# Substitutions in a nanobody against a Streptomyces enzyme

The target is an aminotransferase class III-fold pyridoxal phosphate-dependent enzyme from Streptomyces.

Target sequence, possibly a single domain: ALRAGLREITKDSPYVAEVRGAGLYVGVEIVIDRDTLEPHRALAEDVINDMRDRRILINGTGRSANILKIRPPLAFDSADVTRFLETFAEVAKNRL

Starting nanobody, numbered sequentially along the chain: QVQLQESGGGLEQPGGSLRLSCATSGVISSFRILGWYRQAPGKQRELVATFVRRTIKIYADFVEGRFTISRDNAKNTVYLQMNGLRPEDTAVYYCHARRGRAYELGAKDYWGQGTQVTVSS

Modelled complex:
């Protein structure tokens, strides 16, 4: 549900190149535009900070720190996933 | 106080269909999160399908395109159309709603009493 929800939330954003699984986490790649794939570290940081303001901690990763690293804890239940996605969708509407 | 009442469960054969309904006592468009969970005996409750931010539809991976969430704002009702039913879909299905943002103090989750769906093997 997490990866699929993140794809649905970001599907129309010009600033999201990919939502992918990466072992134990889901990565959301933030770019300046989808044609060049130039990393957008500042926008990724804005998303991270906005999520932190809403009591959710996520990390930037990747060579340019432009990939949102979202790793659910082992005890993460489906209500936690839904609340995460609700919050992420709000931040994405504002930033992405 | 929000009240949620599910209906439409029952016994079905594999490959069959059911439509679940959840009538809400509040204005349905006020719910940021509104959807369906299920719980089989001995298992944890799991998401089936939900609206987030009022309009974005999220489905669990196991749905595989077989179920569709929808709603009728005039009737204050959310639906789950379940097609291609399988024995592993057997569970109690619960309606779930939340009005406030996930991070707001005082926001409440509301749950219905559940409706049984049984798919014979």
């Amino acid at each position: 549900a997490l990866r699929a929800g993140l794809r649905e939330i970001t599907k129309d954003s010009p600033y999201v190149a990919e939502v992918r699984g990466a072992g134990l986490y889901v990565g959301v790649e933030i770019v300046i535009d989808r044609d060049t794939l130039e990393p957008h570290r500042a926008l990724a940081e804005d998303v991270i900070n906005d999520m932190r303001d809403r009591r959710i901690l996520i990390n930037g990763t990747g060579r340019s720190a432009n990939i949102l690293k979202i790793r659910p804890p082992l005890a993460f239940d489906s209500a936690d996933v839904t609340r995460f996605l609700e919050t992420f969708a709000e931040v994405a509407k504002n930033r992405l | 106080q929000v009240q949620l009442q599910e209906s439409g469960g029952g016994l079905e054969q594999p490959g069959g269909s059911l439509r679940l309904s959840c009538a809400t006592s509040g204005v349905i468009s006020s719910f940021r999160i509104l959807g369906w969970y299920r719980q089989a005996p001995g298992k944890q409750r799991e998401l089936v399908a939900t609206f987030v931010r009022r309009t974005i539809k999220i489905y669990a991976d196991f749905v595989e395109g077989r179920f569709t969430i929808s709603r009728d704002n005039a009737k204050n009702t959310v639906y789950l159309q379940m097609n291609g039913l399988r024995p592993e879909d057997t569970a109690v299905y619960y309606c779930h709603a939340r009005r406030g943002r996930a991070y707001e103090l005082g926001a409440k989750d509301y749950w219905g009493q559940g409706t049984q769906v049984t798919v014979s093997s």

All structures and binding effects here are computed predictions, not measurements.

## R101P

Is R101P a favourable substitution for binding the target?

Result: It is predicted to be neutral, so the starting design remains the current lead. In the binder's CDR3 loop, R101 lies against target E90 and forms a salt bridge with it. Proline gives this up and only grazes target E86, while binder R45 loses its backbone hydrogen bond to target S78. The salt bridge appears dispensable.

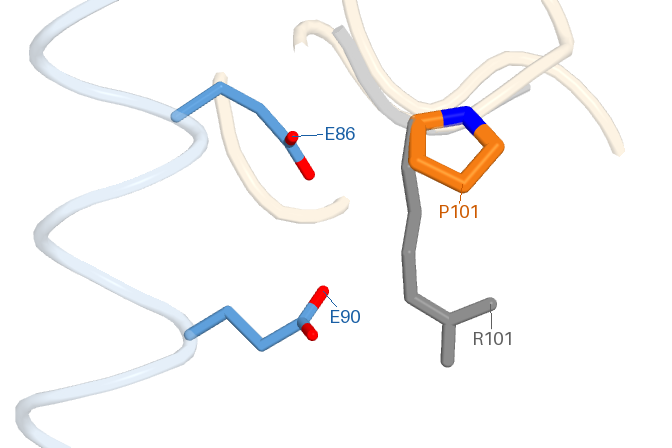
R101P near target E86 and E90, with the old side chain gray, the new one orange and target residues blue. Throughout, dashed lines are the polar contacts of just the one model drawn; the text follows the consensus of the predictions, so the two can differ.

## I33L

If the I33L candidate were made, would it lose grip on the target?

Result: Yes, its grip is expected to loosen, and I33 stays. This CDR1 isoleucine rests against T82, R83 and E86 on a target helix, whereas the leucine candidate cannot be placed reliably. The two side chains are equal in size and both nonpolar, so the fit may depend on isoleucine branching closer to the backbone.

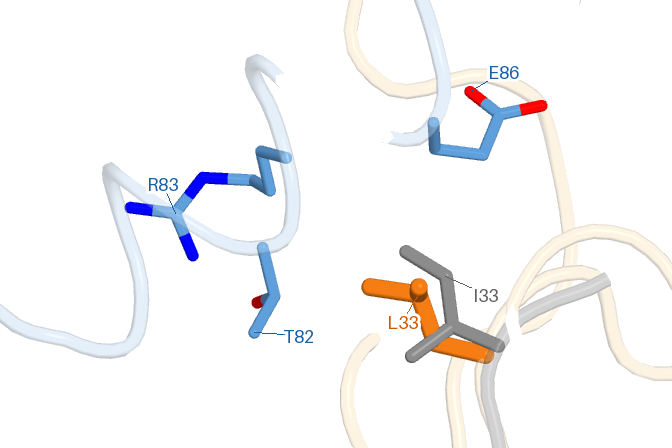
I33L with target T82, R83 and E86.

## R32S, R53N and I58V

Do R32S, R53N and I58V together improve complementarity at the interface?

Result: No, predicted binding is about unchanged, and none is kept. In CDR1, S32 replaces a salt bridge to target E86 with a hydrogen bond. In CDR2, N53 bonds to the backbone of E86 but gives up arginine's contacts with target A89, E90 and the like-charged K93. V58 still touches target G5 and trades E8 for L85.

Elsewhere, binder V52, I56 and R98 gain contacts, while binder Y37 loses its hold on target A79 and T82. Gains and losses may cancel, but the individual effects cannot be separated.

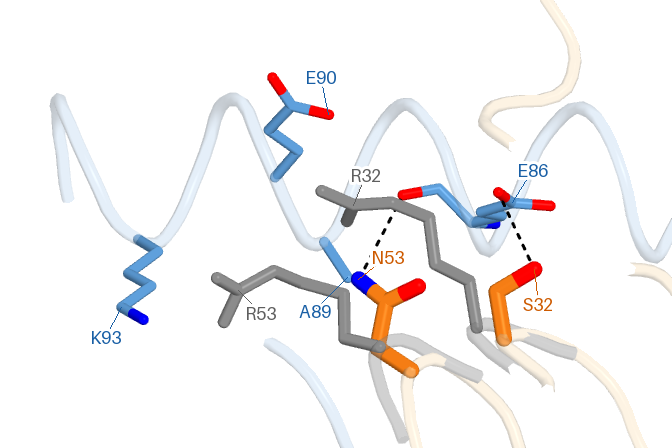
R53N and R32S with target E86, A89, E90 and K93.

## Y103A

Does Y103A weaken or strengthen binding?

Result: It weakens predicted binding, so Y103 is retained. This CDR3 tyrosine lies against target R54, T87 and E90 and hydrogen bonds to E90. With alanine, no dependable binding arrangement emerges, probably because a methyl group replaces neither the broad ring nor its hydroxyl.

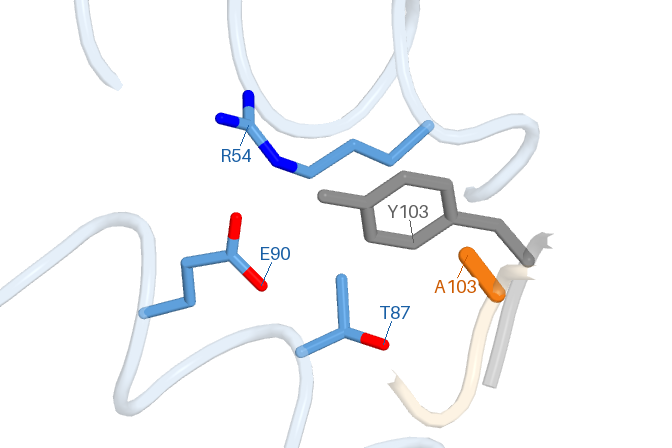
Y103A with target R54, T87 and E90.

## R98Q

Is the R98Q candidate worse at binding than the current lead?

Result: No, it is computed to be roughly equivalent, and the current lead stands. In CDR3, R98 sits against another arginine, target R83. Glutamine keeps that contact, removes the binder's positive charge there and adds a hydrogen bond to R83. Attractive as that chemistry looks, it brings no clear benefit.

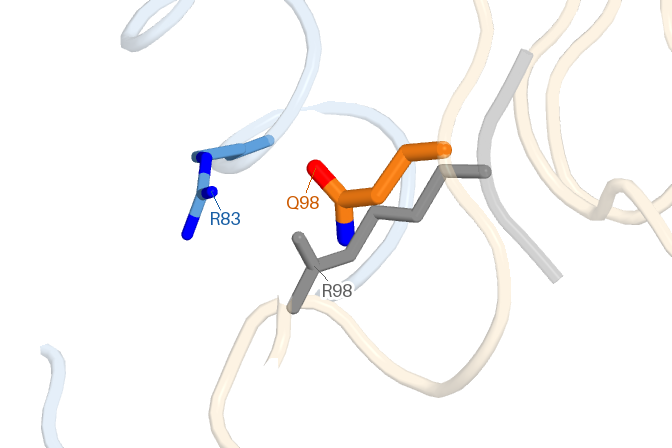
R98Q beside target R83.

## V52R

Would the V52R candidate bind more weakly than the current lead, or more strongly?

Result: Far more weakly, by prediction, and it is dropped. The compact CDR2 valine nestles against target E86. Arginine could in principle pair with that glutamate, yet the candidate finds no convincing position on the target. The likely explanation is too little room for a long, charged side chain.

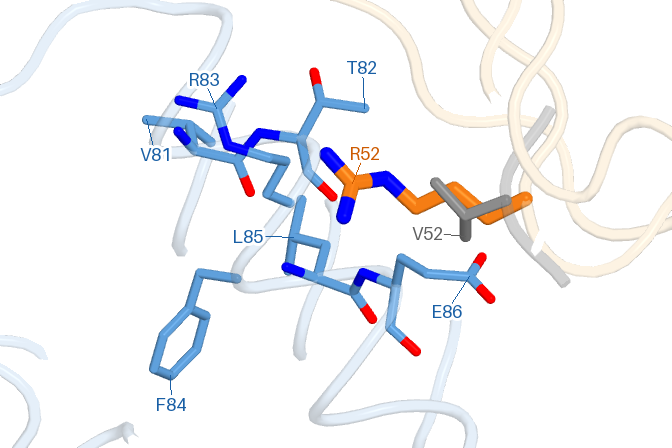
V52R laid onto the earlier design's pose, with target residues V81 through E86.

## R98L

Is R98L a favourable change for binding the target?

Result: Yes, it is predicted to be favourable, and this candidate becomes the current lead. Leucine only brushes target R83, where arginine lay against it, but binder A102 gains a backbone hydrogen bond to R83. Removing the charge is unlikely to be the whole story, since glutamine does that too. A compact nonpolar neighbour may let R83 settle better against CDR3.

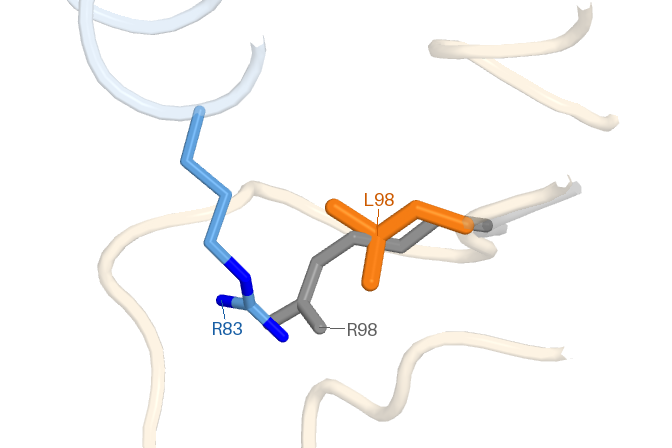
R98L beside target R83.

## V52A

Would V52A cost the binder some of its grip?

Result: Yes, the modelled grip loosens, and V52 stays. Alanine scarcely reaches target E86, which valine contacts, and binder Y37 loses contact with target A79. Taken with V52R, this suggests a space of fairly specific size, which alanine underfills and arginine overfills.

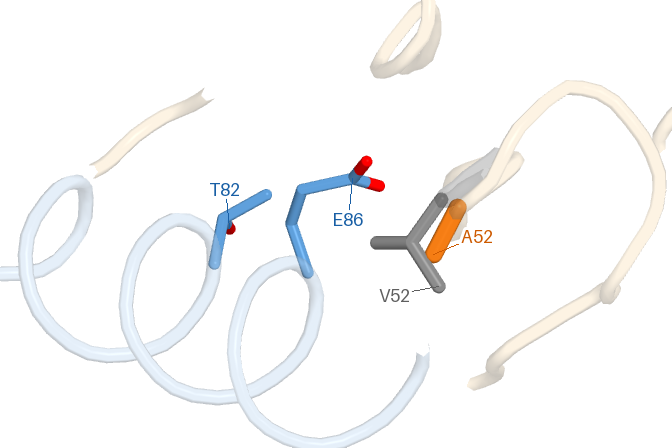
V52A with target T82 and E86.

## Y103I

Does Y103I improve the fit to the target?

Result: No, predicted binding worsens, and the current lead is unchanged. Isoleucine still meets target R54 but loses T87 and E90, including the hydrogen bond. Binder R101 now lies near the like-charged target R54, binder R45 loses its backbone bond to target S78, and binder A102 parts from target E86. Nonpolar bulk alone seems a poor replacement for tyrosine.

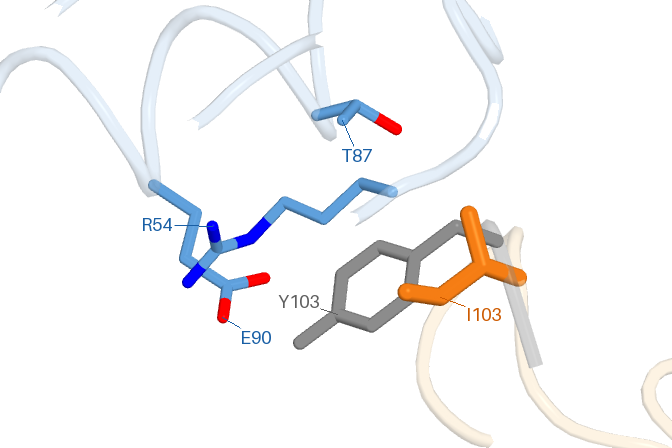
Y103I with target R54, T87 and E90.

## I56W, I58Q and A102D

Do I56W, I58Q and A102D together weaken or strengthen binding?

Result: They weaken it greatly in the prediction, and all are discarded. In the current lead, binder I56 skims target E8, I9 and A89, and binder I58 rests on target G5 and E8. Binder A102 fits against target R83 and E86. The candidate has no trustworthy bound structure. Tryptophan's bulk, glutamine's polarity or aspartate's charge near E86 could each contribute, but none is tested alone.

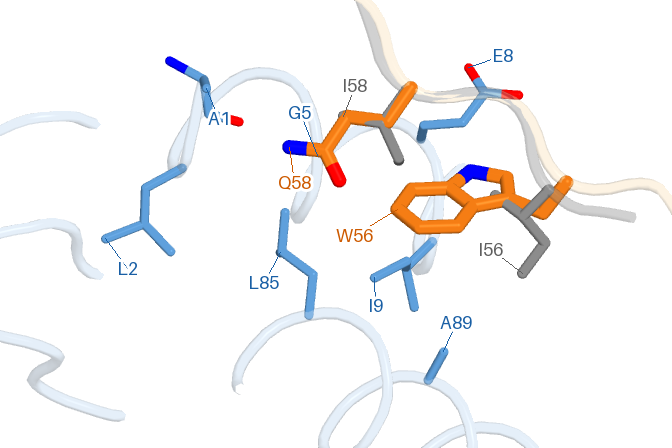
I58Q and I56W laid onto the earlier design's pose, with target residues including G5, E8, I9, L85 and A89.

## R53L

Does the R53L candidate bind less well than the current lead?

Result: No, it is predicted to bind better, so R53L joins R98L in the current lead. Leucine preserves the backbone hydrogen bond to target E86 and the contacts with A89, E90 and K93, although binder A102 loses touch with E86.

No new contact explains the gain. Leucine plausibly suits A89 and the hydrocarbon stems of E90 and K93, without placing a positive charge near that lysine as arginine does in the starting design.

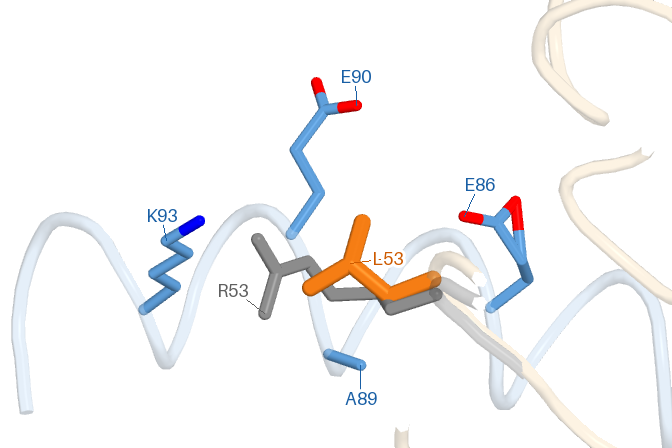
R53L with target E86, A89, E90 and K93.

## L105A

Would L105A make binding weaker or stronger than in the current lead?

Result: Probably neither, as the two are predicted to be roughly equal, and L105 stays. Neither side chain at this CDR3 position makes lasting contact with the target. Binder Y103 loses a backbone hydrogen bond to target R55, apparently at little cost.

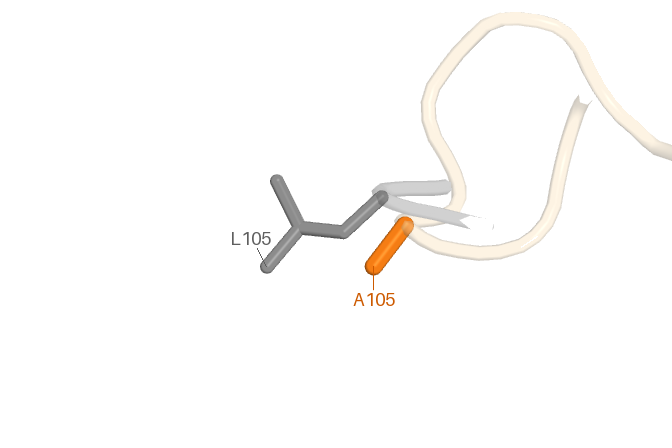
L105A, with no target residue close enough to be drawn.

## I58S, L98P and Y103N

Is the combination of I58S, L98P and Y103N favourable for binding?

Result: No, it is predicted to be strongly unfavourable and is not kept. In the current lead, I58 touches target G5, L98 lightly meets target R83, and Y103 engages target R54, R55, T87 and E90. How the candidate would sit is uncertain. Losing tyrosine is costly in other candidates, but serine also offers less nonpolar surface and proline may distort CDR3, so the blame cannot be assigned.

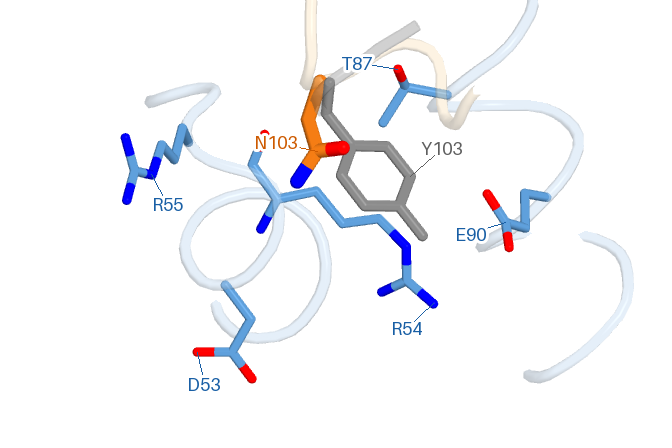
Y103N with target D53, R54, R55, T87 and E90.

## Y103E

If the Y103E candidate were made, would its hold on the target slip?

Result: Yes, its hold is expected to loosen, and tyrosine stays. Glutamate keeps contact with target R54 but loses T87 and the hydrogen bonds to R55 and E90. It also brings a negative charge close to E90, which probably repels it. Binder L53 and A102 gain contact with target E86 without making up the difference.

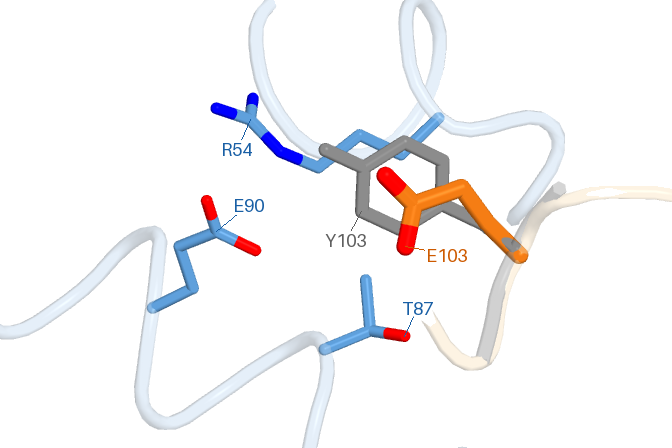
Y103E with target R54, T87 and E90.

## F31L, R99K and G106S

Do F31L, R99K and G106S improve complementarity with the target?

Result: Yes, computed binding improves, and all three enter the current lead. Position 31 in CDR1 and positions 99 and 106 in CDR3 have no persistent target contact before or after. Binder A102 regains contact with target E86, but the contacts otherwise leave the gain unexplained. An indirect effect on loop shape is possible, and no single substitution can take the credit.

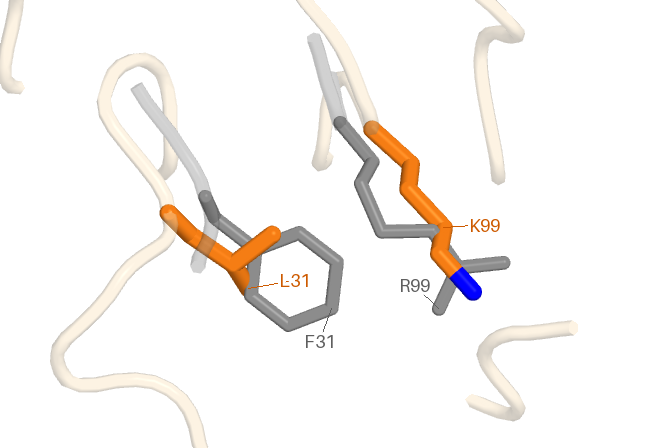
F31L and R99K, with no target residue close enough to be drawn.

## L53A, L98Y and D109E

Is binding weakened or strengthened by L53A, L98Y and D109E?

Result: Predicted binding is greatly weakened, so the current lead stands. A53 keeps the backbone hydrogen bond to target E86 but no longer reaches A89, E90 or K93. Y98 stays against target R83 and adds a hydrogen bond. In CDR3, E109 gives up aspartate's salt bridge to R83 and only grazes target A79. The lost packing and salt bridge may outweigh the new bond, though their shares are unknown.

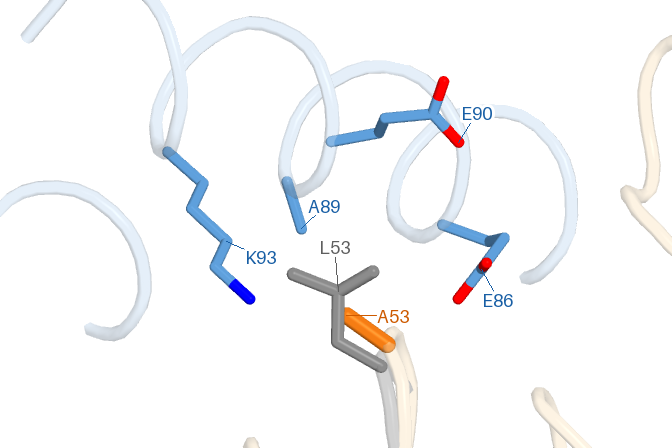
L53A with target E86, A89, E90 and K93.

## Y103L

Would the Y103L candidate bind more weakly or more strongly than the current lead?

Result: Much more weakly, according to the prediction, and it is set aside. Leucine touches the target's R54 and I56 but lacks tyrosine's contacts with target T87 and E90 and its hydrogen bonds to R55 and E90. As with the other replacements, the likely shortcoming is the absence of a ring and hydroxyl that span this patch.

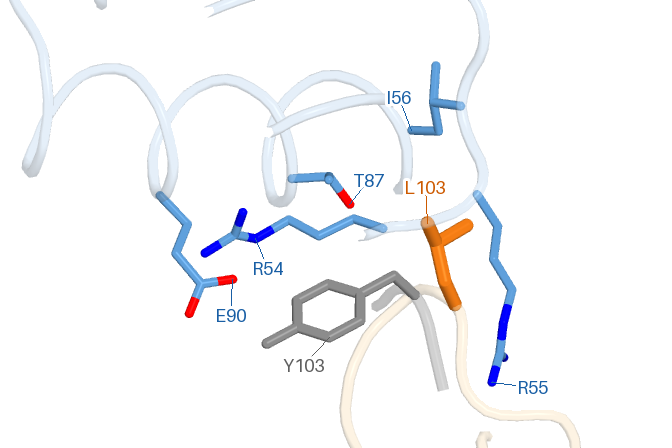
Y103L with target R54, R55, I56, T87 and E90.

## The resulting design: F31L, R53L, R98L, R99K and G106S

The best design overall carries these five substitutions. It is predicted to bind far better than the starting nanobody, with moderate confidence in the modelled interface.

Final sequence: QVQLQESGGGLEQPGGSLRLSCATSGVISSLRILGWYRQAPGKQRELVATFVLRTIKIYADFVEGRFTISRDNAKNTVYLQMNGLRPEDTAVYYCHALKGRAYELSAKDYWGQGTQVTVSS

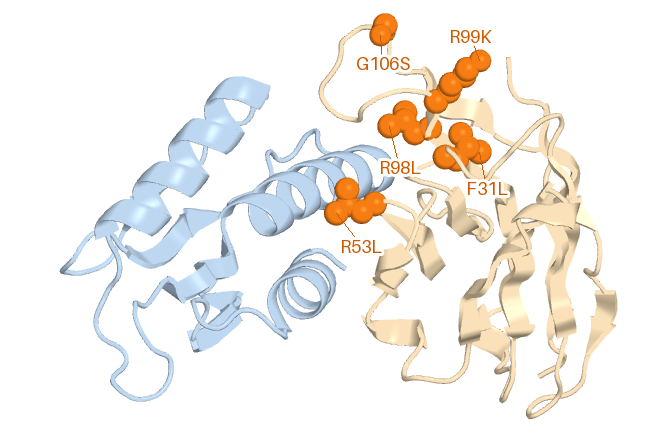
The whole final complex, with the target pale blue, the binder pale orange and side chains that differ from the start as orange spheres.

## What does this target want from a binder?

The predictions favour a binder that covers the target helix from S78 to K93. Binder Y103 is the clearest requirement, with an aromatic ring spanning target R54, T87 and E90 and a hydrogen bond to E90. Near target E86, they favour the nonpolar, beta-branched I33 and V52. Leucine is preferred to arginine at binder positions 53 and 98, beside the positively charged target K93 and R83.

Other modelled contacts are not tested in isolation. Binder A102 and D109 hold target R83, binder R32 pairs with target E86 and E90, and framework Y37 and R45 engage the region around target S78. Binder I56 and I58 cover target G5, E8 and I9. Binder positions 101 and 105 tolerate the replacements tried.

The predictions argue against replacing Y103, shifting the branch at position 33, or putting a tiny or long charged residue at position 52. They favour side chains of matching size and shape more consistently than they reward an added hydrogen bond.